User: The target is an Fe2OG dioxygenase domain-containing protein from Boreoeutheria, possibly just one domain of it. The binder is a nanobody.

Target sequence: HRDVRQKVQLAIAQAFGISASSLYLTKPTFFSRINSTEARTAHDEYWHAHVDKVTYGSFDYTSLLYLSDYLDDFGGGRFVFMEEGANKTVEPRAGRVSFFTSGSENLHRVERVHWGTRYAVTIAFTCNPDHSIADPAFT

Starting nanobody: QVQLVESGGGLVQVGGSLRLSCVVSGSYFETAELGWYRQAPGKRREMVADINLLDVTNYAGSVKGRFTISRDNAKKTSYLQMNNVKPEDTGVYYCRLTFLNTYWGQGTQVTVSS

Computed backbone of the complex, before any changes:
């Protein structure tokens, strides 16, 4: 877990031309488990399509680590970037990672899961130290 | 600007080995998903292997156990090691890089002869 977070943090810093020391973990890592029954209660406990930092004002960079396979483990549940000019779909696959800036330029949603179970992890970062959380290294 | 250049293709005997290289210039090498695809005459381009920033790999069933994808971040190079090649491995092999957008190389021909 901690090795994955560090690798993603360094990758974001490199990809977007910023210092890794300027990135802070801003929210505890989210594990999500979505099946067809749980999709009906998206507001409270369901990891539903997130649209940028409007929902979480502290997010500057979002990453997703997928833990299950589209069409083998579940149906539906693809990640969809709803960008002007083209919707881009990411098909989850165990171990696949995507990351992007959290602003309105990356409007997105997750398709409803129709069968099986979708597992994913969300790891989010901020450039604002006031929004940082402590490294969970055994607090 | 991202550019991908494949090399290492050529003629190889059935059962032999060949290593393809893809040198990437520009940004995103270490953060992207890197892949190799191939296209045989009269067929569609198909995925052969891919590897992501966490070194998680995926292989087409027809090449599992025979082909290995790897990368060298210092050289910004993706490799496809092809072992125990078969006639059906003949085709043009393309390097792919995916980070937000998808980028392709020009392709390198692999021909498996008996």
């Amino acid at each position: 877990h901690r090795d994955v977070r560090q690798k993603v943090q360094l990758a974001i810093a490199q990809a977007f031309g910023i210092s890794a020391s300027s990135l802070y973990l801003t929210k505890p890592t989210f594990f999500s488990r979505i099946n067809s029954t749980e999709a009906r209660t998206a507001h409270d406990e369901y990891w539903h399509a997130h649209v940028d930092k409007v929902t979480y004002g502290s997010f500057d960079y979002t990453s997703l680590l997928y833990l299950s396979d589209y069409l083998d483990d579940f149906g539906g549940g693809r990640f969809v970037f709803m960008e002007e000019g083209a919707n881009k779909t990411v098909e989850p696959r165990a171990g696949r990672v995507s990351f992007f800036t959290s602003g309105s330029e990356n409007l997105h949603r997750v398709e409803r899961v129709h069968w099986g179970t979708r597992y994913a992890v969300t790891i989010a970062f901020t450039c604002n130290p006031d929004h940082s959380i402590a490294d969970p290294a055994f607090t | 600007q991202v550019q991908l250049v494949e090399s290492g293709g050529g003629l190889v005997q059935v059962g032999g080995s060949l290593r393809l290289s893809c040198v990437v210039s520009g940004s995103y090498f270490e953060t992207a998903e890197l892949g190799w695809y191939r296209q045989a005459p009269g067929k569609r381009r198909e995925m052969v292997a891919d590897i992501n920033l966490l070194d998680v790999t995926n292989y087409a069933g027809s090449v599992k156990g025979r082909f290995t994808i790897s990368r060298d971040n210092a050289k910004k190079t993706s490799y496809l090691q092809m072992n125990n090649v078969k006639p059906e491995d003949t085709g043009v092999y393309y390097c792919r890089l995916t980070f937000l957008n998808t980028y392709w190389g020009q392709g390198t021909q692999v021909t498996v002869s008996s």

What is the site like?

Model: It spans helical target residues V4, K7, V8, A11, Q14, A15 and F16, strand residues K88, G95, R96, V97 and F99, and loop residues R93 and A94. Numbering runs sequentially along each chain, without an antibody scheme. All structures and changes in binding here are computed, not measured.

User: What does Y to M at position 28, in CDR1, do?

Model: Predicted binding is about the same, so the start remains the incumbent, the best design so far. Y28 only grazes target A15, and methionine finds no lasting contact. A hydrogen bond to target Q14 shifts from binder E30 to the S27 backbone.

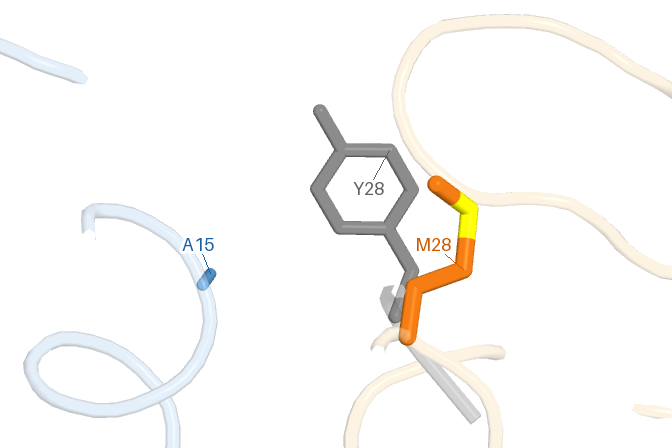
Y to M at position 28 near target A15, with the old side chain gray, the new one orange and target residues blue. Only one of the repeated predictions is pictured each time, with dashes for its possible hydrogen bonds; a bond that most other predictions lack is treated as absent in the text.

User: And V to P at position 56, in CDR2?

Model: Computed binding goes down sharply. V56 rests against target G95, whereas the proline design has no reliable pose. Proline's rigid backbone may distort the loop.

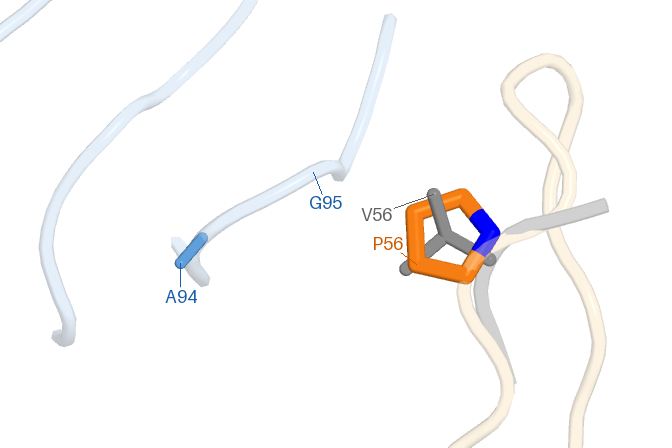
V to P at position 56, overlaid on the earlier pose, with target A94 and G95.

User: What about V to R at position 56?

Model: Predicted binding is weaker, again without a trustworthy pose. Lying against target G95, which has no side chain, may suit compact valine better than long, charged arginine.

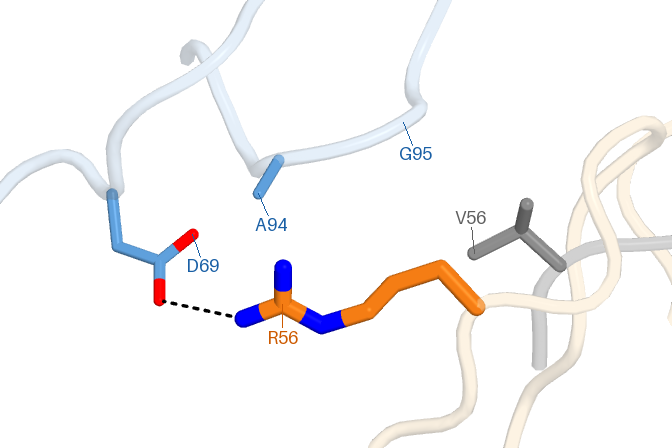
V to R at position 56, with target D69, A94 and G95.

User: Suppose E to D at position 30 comes with F to Y at position 99, in CDR3.

Model: Computed binding hardly moves. The shorter D30 loses glutamate's hydrogen bond to target Q14. Binder Y99 keeps phenylalanine's contacts with target A15 and F99 and adds a hydrogen bond to the A15 backbone. Loss and gain may cancel.

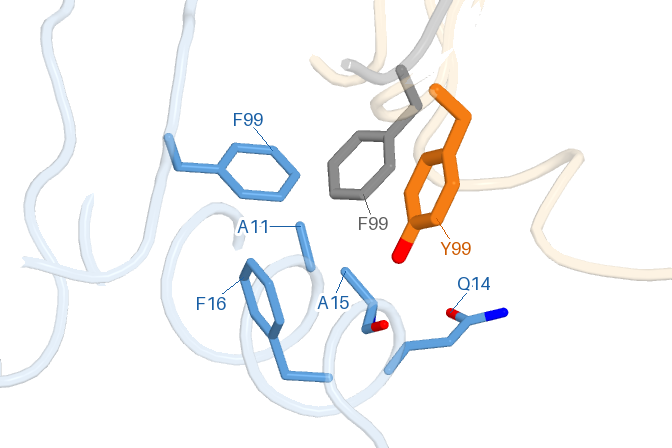
F to Y at position 99, with target A11, Q14, A15, F16 and F99.

User: How about T to I at position 31 with F to R at position 99?

Model: The pair is computed to be favorable and becomes the incumbent. T31 touches target A11 and F99; the larger, nonpolar isoleucine also reaches Q14 and A15. Binder R99 gives up A15 but stays against target F99 and hydrogen-bonds to its backbone. Either mutation could be responsible.

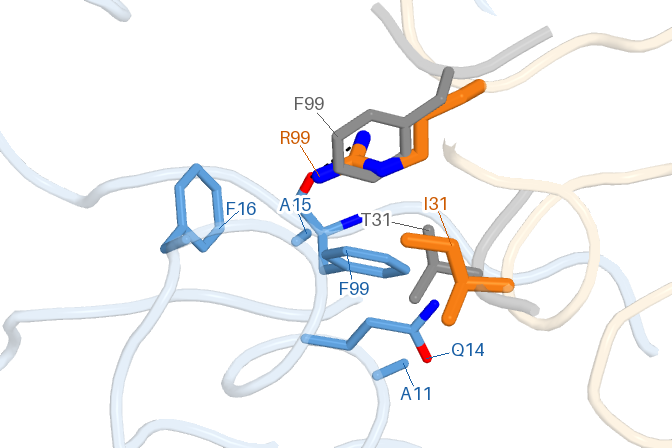
T to I at position 31 and F to R at position 99, with target A11, Q14, A15, F16 and F99.

User: What happens with L to Y at position 54?

Model: Predicted binding is much weaker. Leucine sits against target V4, K7 and V97, and with tyrosine the pose becomes uncertain. The bulky, polar-tipped ring may not fit between helix and strand.

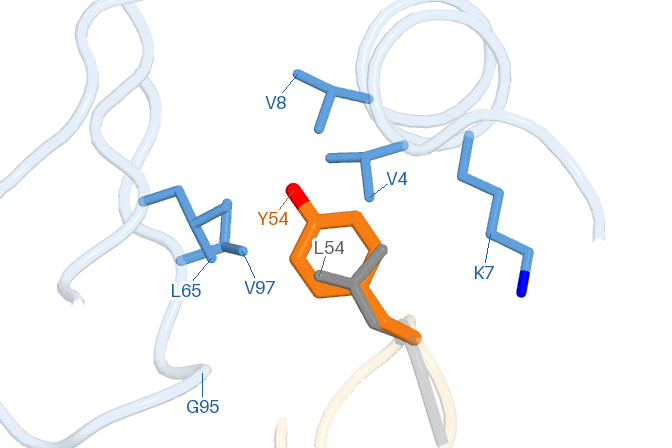
L to Y at position 54, overlaid on the earlier pose, with target V4, K7, V8, L65, G95 and V97.

User: And I to M at position 31 plus N to R at position 101?

Model: Together they are predicted to destabilize the complex greatly. I31 covers target A11, Q14, A15 and F99, and N101 hydrogen-bonds to target K88, but the new design has no dependable pose. Flexible methionine might fit less snugly, or arginine might repel the lysine.

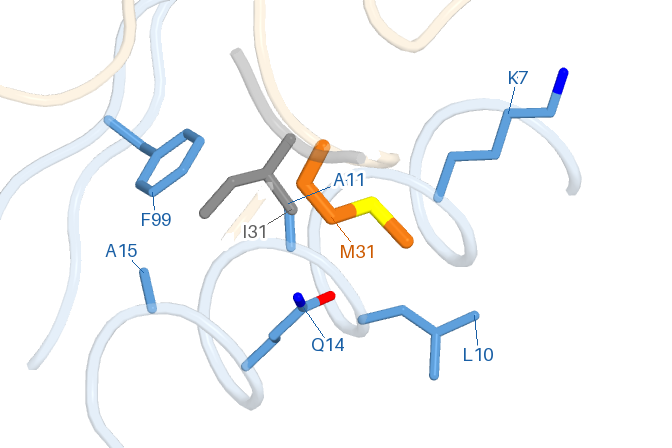
I to M at position 31, with target K7, L10, A11, Q14, A15 and F99.

User: What does L to F at position 53 do?

Model: Computed binding goes up, making this the incumbent. Leucine touches only target V97 in the preceding incumbent, while phenylalanine reaches K7, V8, A11, V97 and F99. The ring appears to fill a largely hydrophobic patch joining helix and strand. Binder L100 also gains target F81, though L54 loses V4.

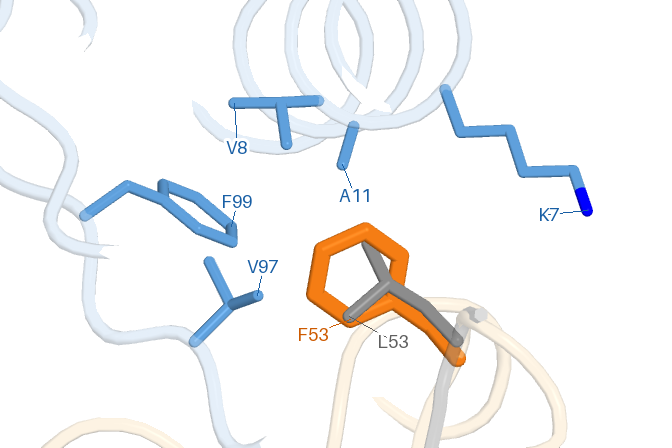
L to F at position 53, with target K7, V8, A11, V97 and F99.

User: And F to A at position 53?

Model: This mutation is computed to be unfavorable. Of the ring's contacts, alanine keeps only target F99. Neighboring binder residues pick up contacts, but apparently cannot replace the missing bulk.

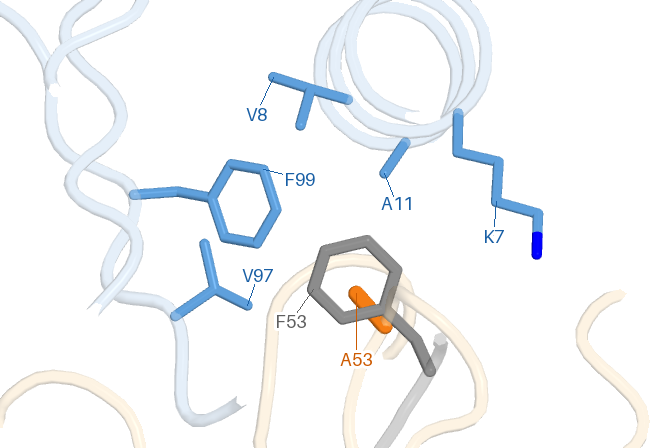
F to A at position 53, with target K7, V8, A11, V97 and F99.

User: How does E to N at position 30 fare?

Model: Predicted binding is essentially unchanged, so the incumbent stays. Glutamate hydrogen-bonds to target Q14, which asparagine merely brushes. That bond seems to contribute little.

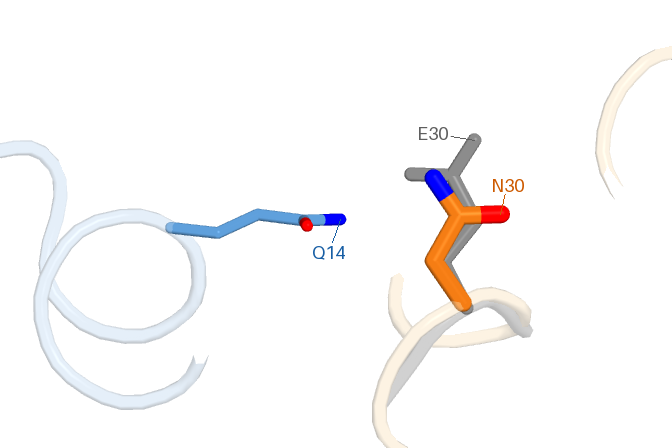
E to N at position 30, with target Q14.

User: What about F to Y at position 53?

Model: Computed binding falls steeply, and no convincing pose replaces phenylalanine's fit. Tyrosine adds only a hydroxyl, so the patch around target V8, A11 and V97 probably lacks room or a polar partner for it.

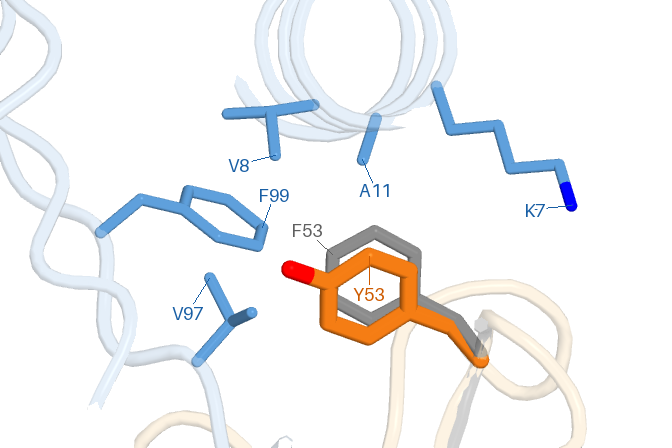
F to Y at position 53, overlaid on the earlier pose, with target K7, V8, A11, V97 and F99.

User: Take V to L at position 56 with R to H at position 99.

Model: The combination is computed to be highly unfavorable. Leucine loses valine's hold on target G95. Histidine scarcely reaches target F99 and lacks arginine's hydrogen bond to its backbone. Binder I31 also leaves target Q14. The blame cannot be divided between the mutations.

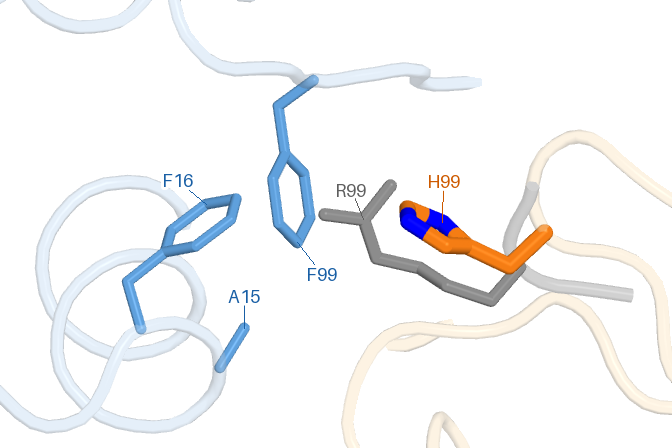
R to H at position 99, with target A15, F16 and F99.

User: What does L to Y at position 54 do with binder F53 in place?

Model: Predicted binding is again far weaker. Leucine's contacts with target K7 and V97 give way to an uncertain pose, suggesting tyrosine fits poorly beside either neighbor.

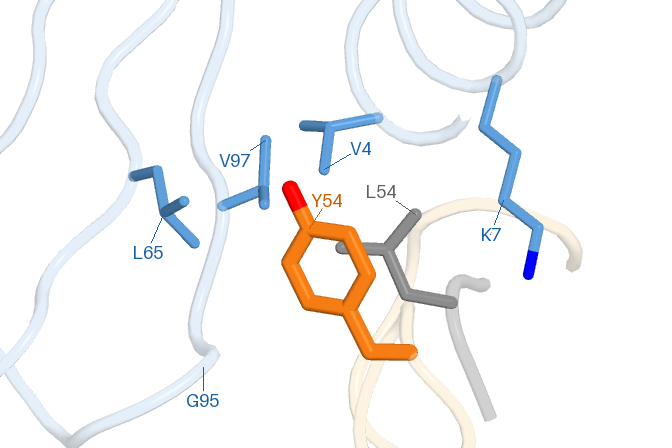
L to Y at position 54, with target V4, K7, L65, G95 and V97.

User: And D to K at position 50 with N to D at position 58?

Model: Computed binding goes down a long way. D50 forms a salt bridge with target R93, and N58 lies against that arginine; the new design cannot be placed reliably. Lysine may be repelled by target R93 and R96, though its effect is not isolated.

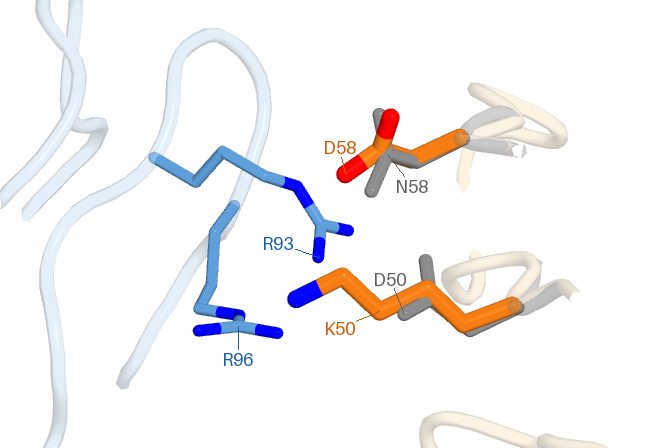
D to K at position 50 and N to D at position 58, overlaid on the earlier pose, with target R93 and R96.

User: How about N to W at position 58 with R to V at position 99?

Model: They are predicted to stabilize the complex, and this design becomes the incumbent. Where asparagine meets only target R93, tryptophan's broad ring spreads over R93, G95 and R96, and the residue hydrogen-bonds to the A94 backbone. Binder V99 still touches target F99, without arginine's hydrogen bond. Binder Y28 and L100 gain target A15 and F16 respectively, while E33 and D50 lose their salt bridges to R93. The wider coverage may outweigh those losses, but neither mutation is tested alone.

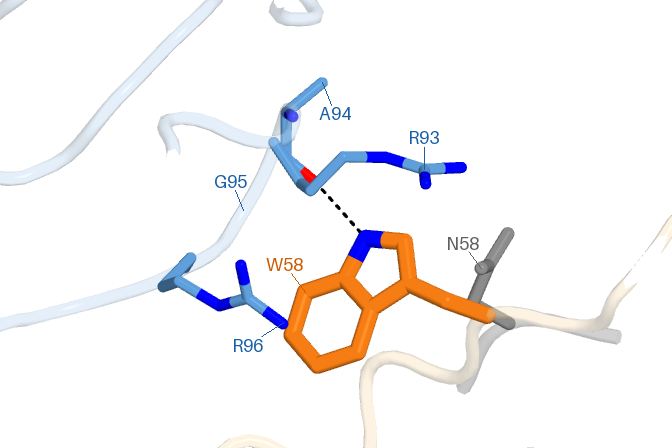
N to W at position 58, with target R93, A94, G95 and R96.

User: What about Y to S at position 28 with W to D at position 58?

Model: Predicted binding is weaker, so the incumbent stays. Serine touches target Q14 instead of A15. Aspartate forms a salt bridge with target R93, as does binder D50 again, but tryptophan's contacts with A94, G95 and R96 vanish. Charge pairing may be worth less here than coverage, although position 28 could contribute.

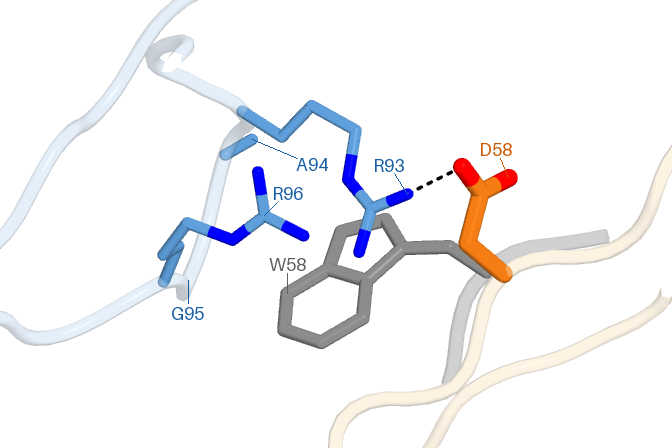
W to D at position 58, with target R93, A94, G95 and R96.

User: Which design is best overall?

Model: The one carrying T to I at position 31, L to F at position 53, N to W at position 58 and F to V at position 99. Its predicted binding is much stronger than the start's, with moderate confidence in the modelled interface.

Final nanobody: QVQLVESGGGLVQVGGSLRLSCVVSGSYFEIAELGWYRQAPGKRREMVADINFLDVTWYAGSVKGRFTISRDNAKKTSYLQMNNVKPEDTGVYYCRLTVLNTYWGQGTQVTVSS

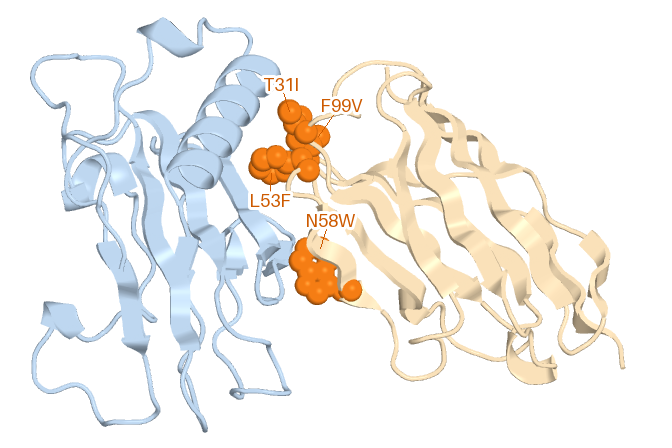
The whole final complex, with the target pale blue, the binder pale orange and side chains that differ from the start as orange spheres.

User: What does this target want from a binder?

Model: The predictions favor close, mostly nonpolar coverage. The clearest case is phenylalanine at binder position 53, against target K7, V8, A11 and V97. Isoleucine at 31 along the helix and tryptophan at 58 across target R93 to R96 also look useful, though each arrives with another mutation.

Around them, the best design keeps binder L54 against target K7, V56 and hydrogen-bonding N52 at G95, and acidic E33 and D50 paired with R96. Binder V99 and L100 cover target F99. Position 99 accepts quite different side chains, and position 30 tolerates shorter polar ones.

The predictions argue against tyrosine at 53 or 54, alanine at 53, and proline or arginine at 56. Positive charges facing the target's arginines or K88 are also suspect, on evidence from paired mutations only.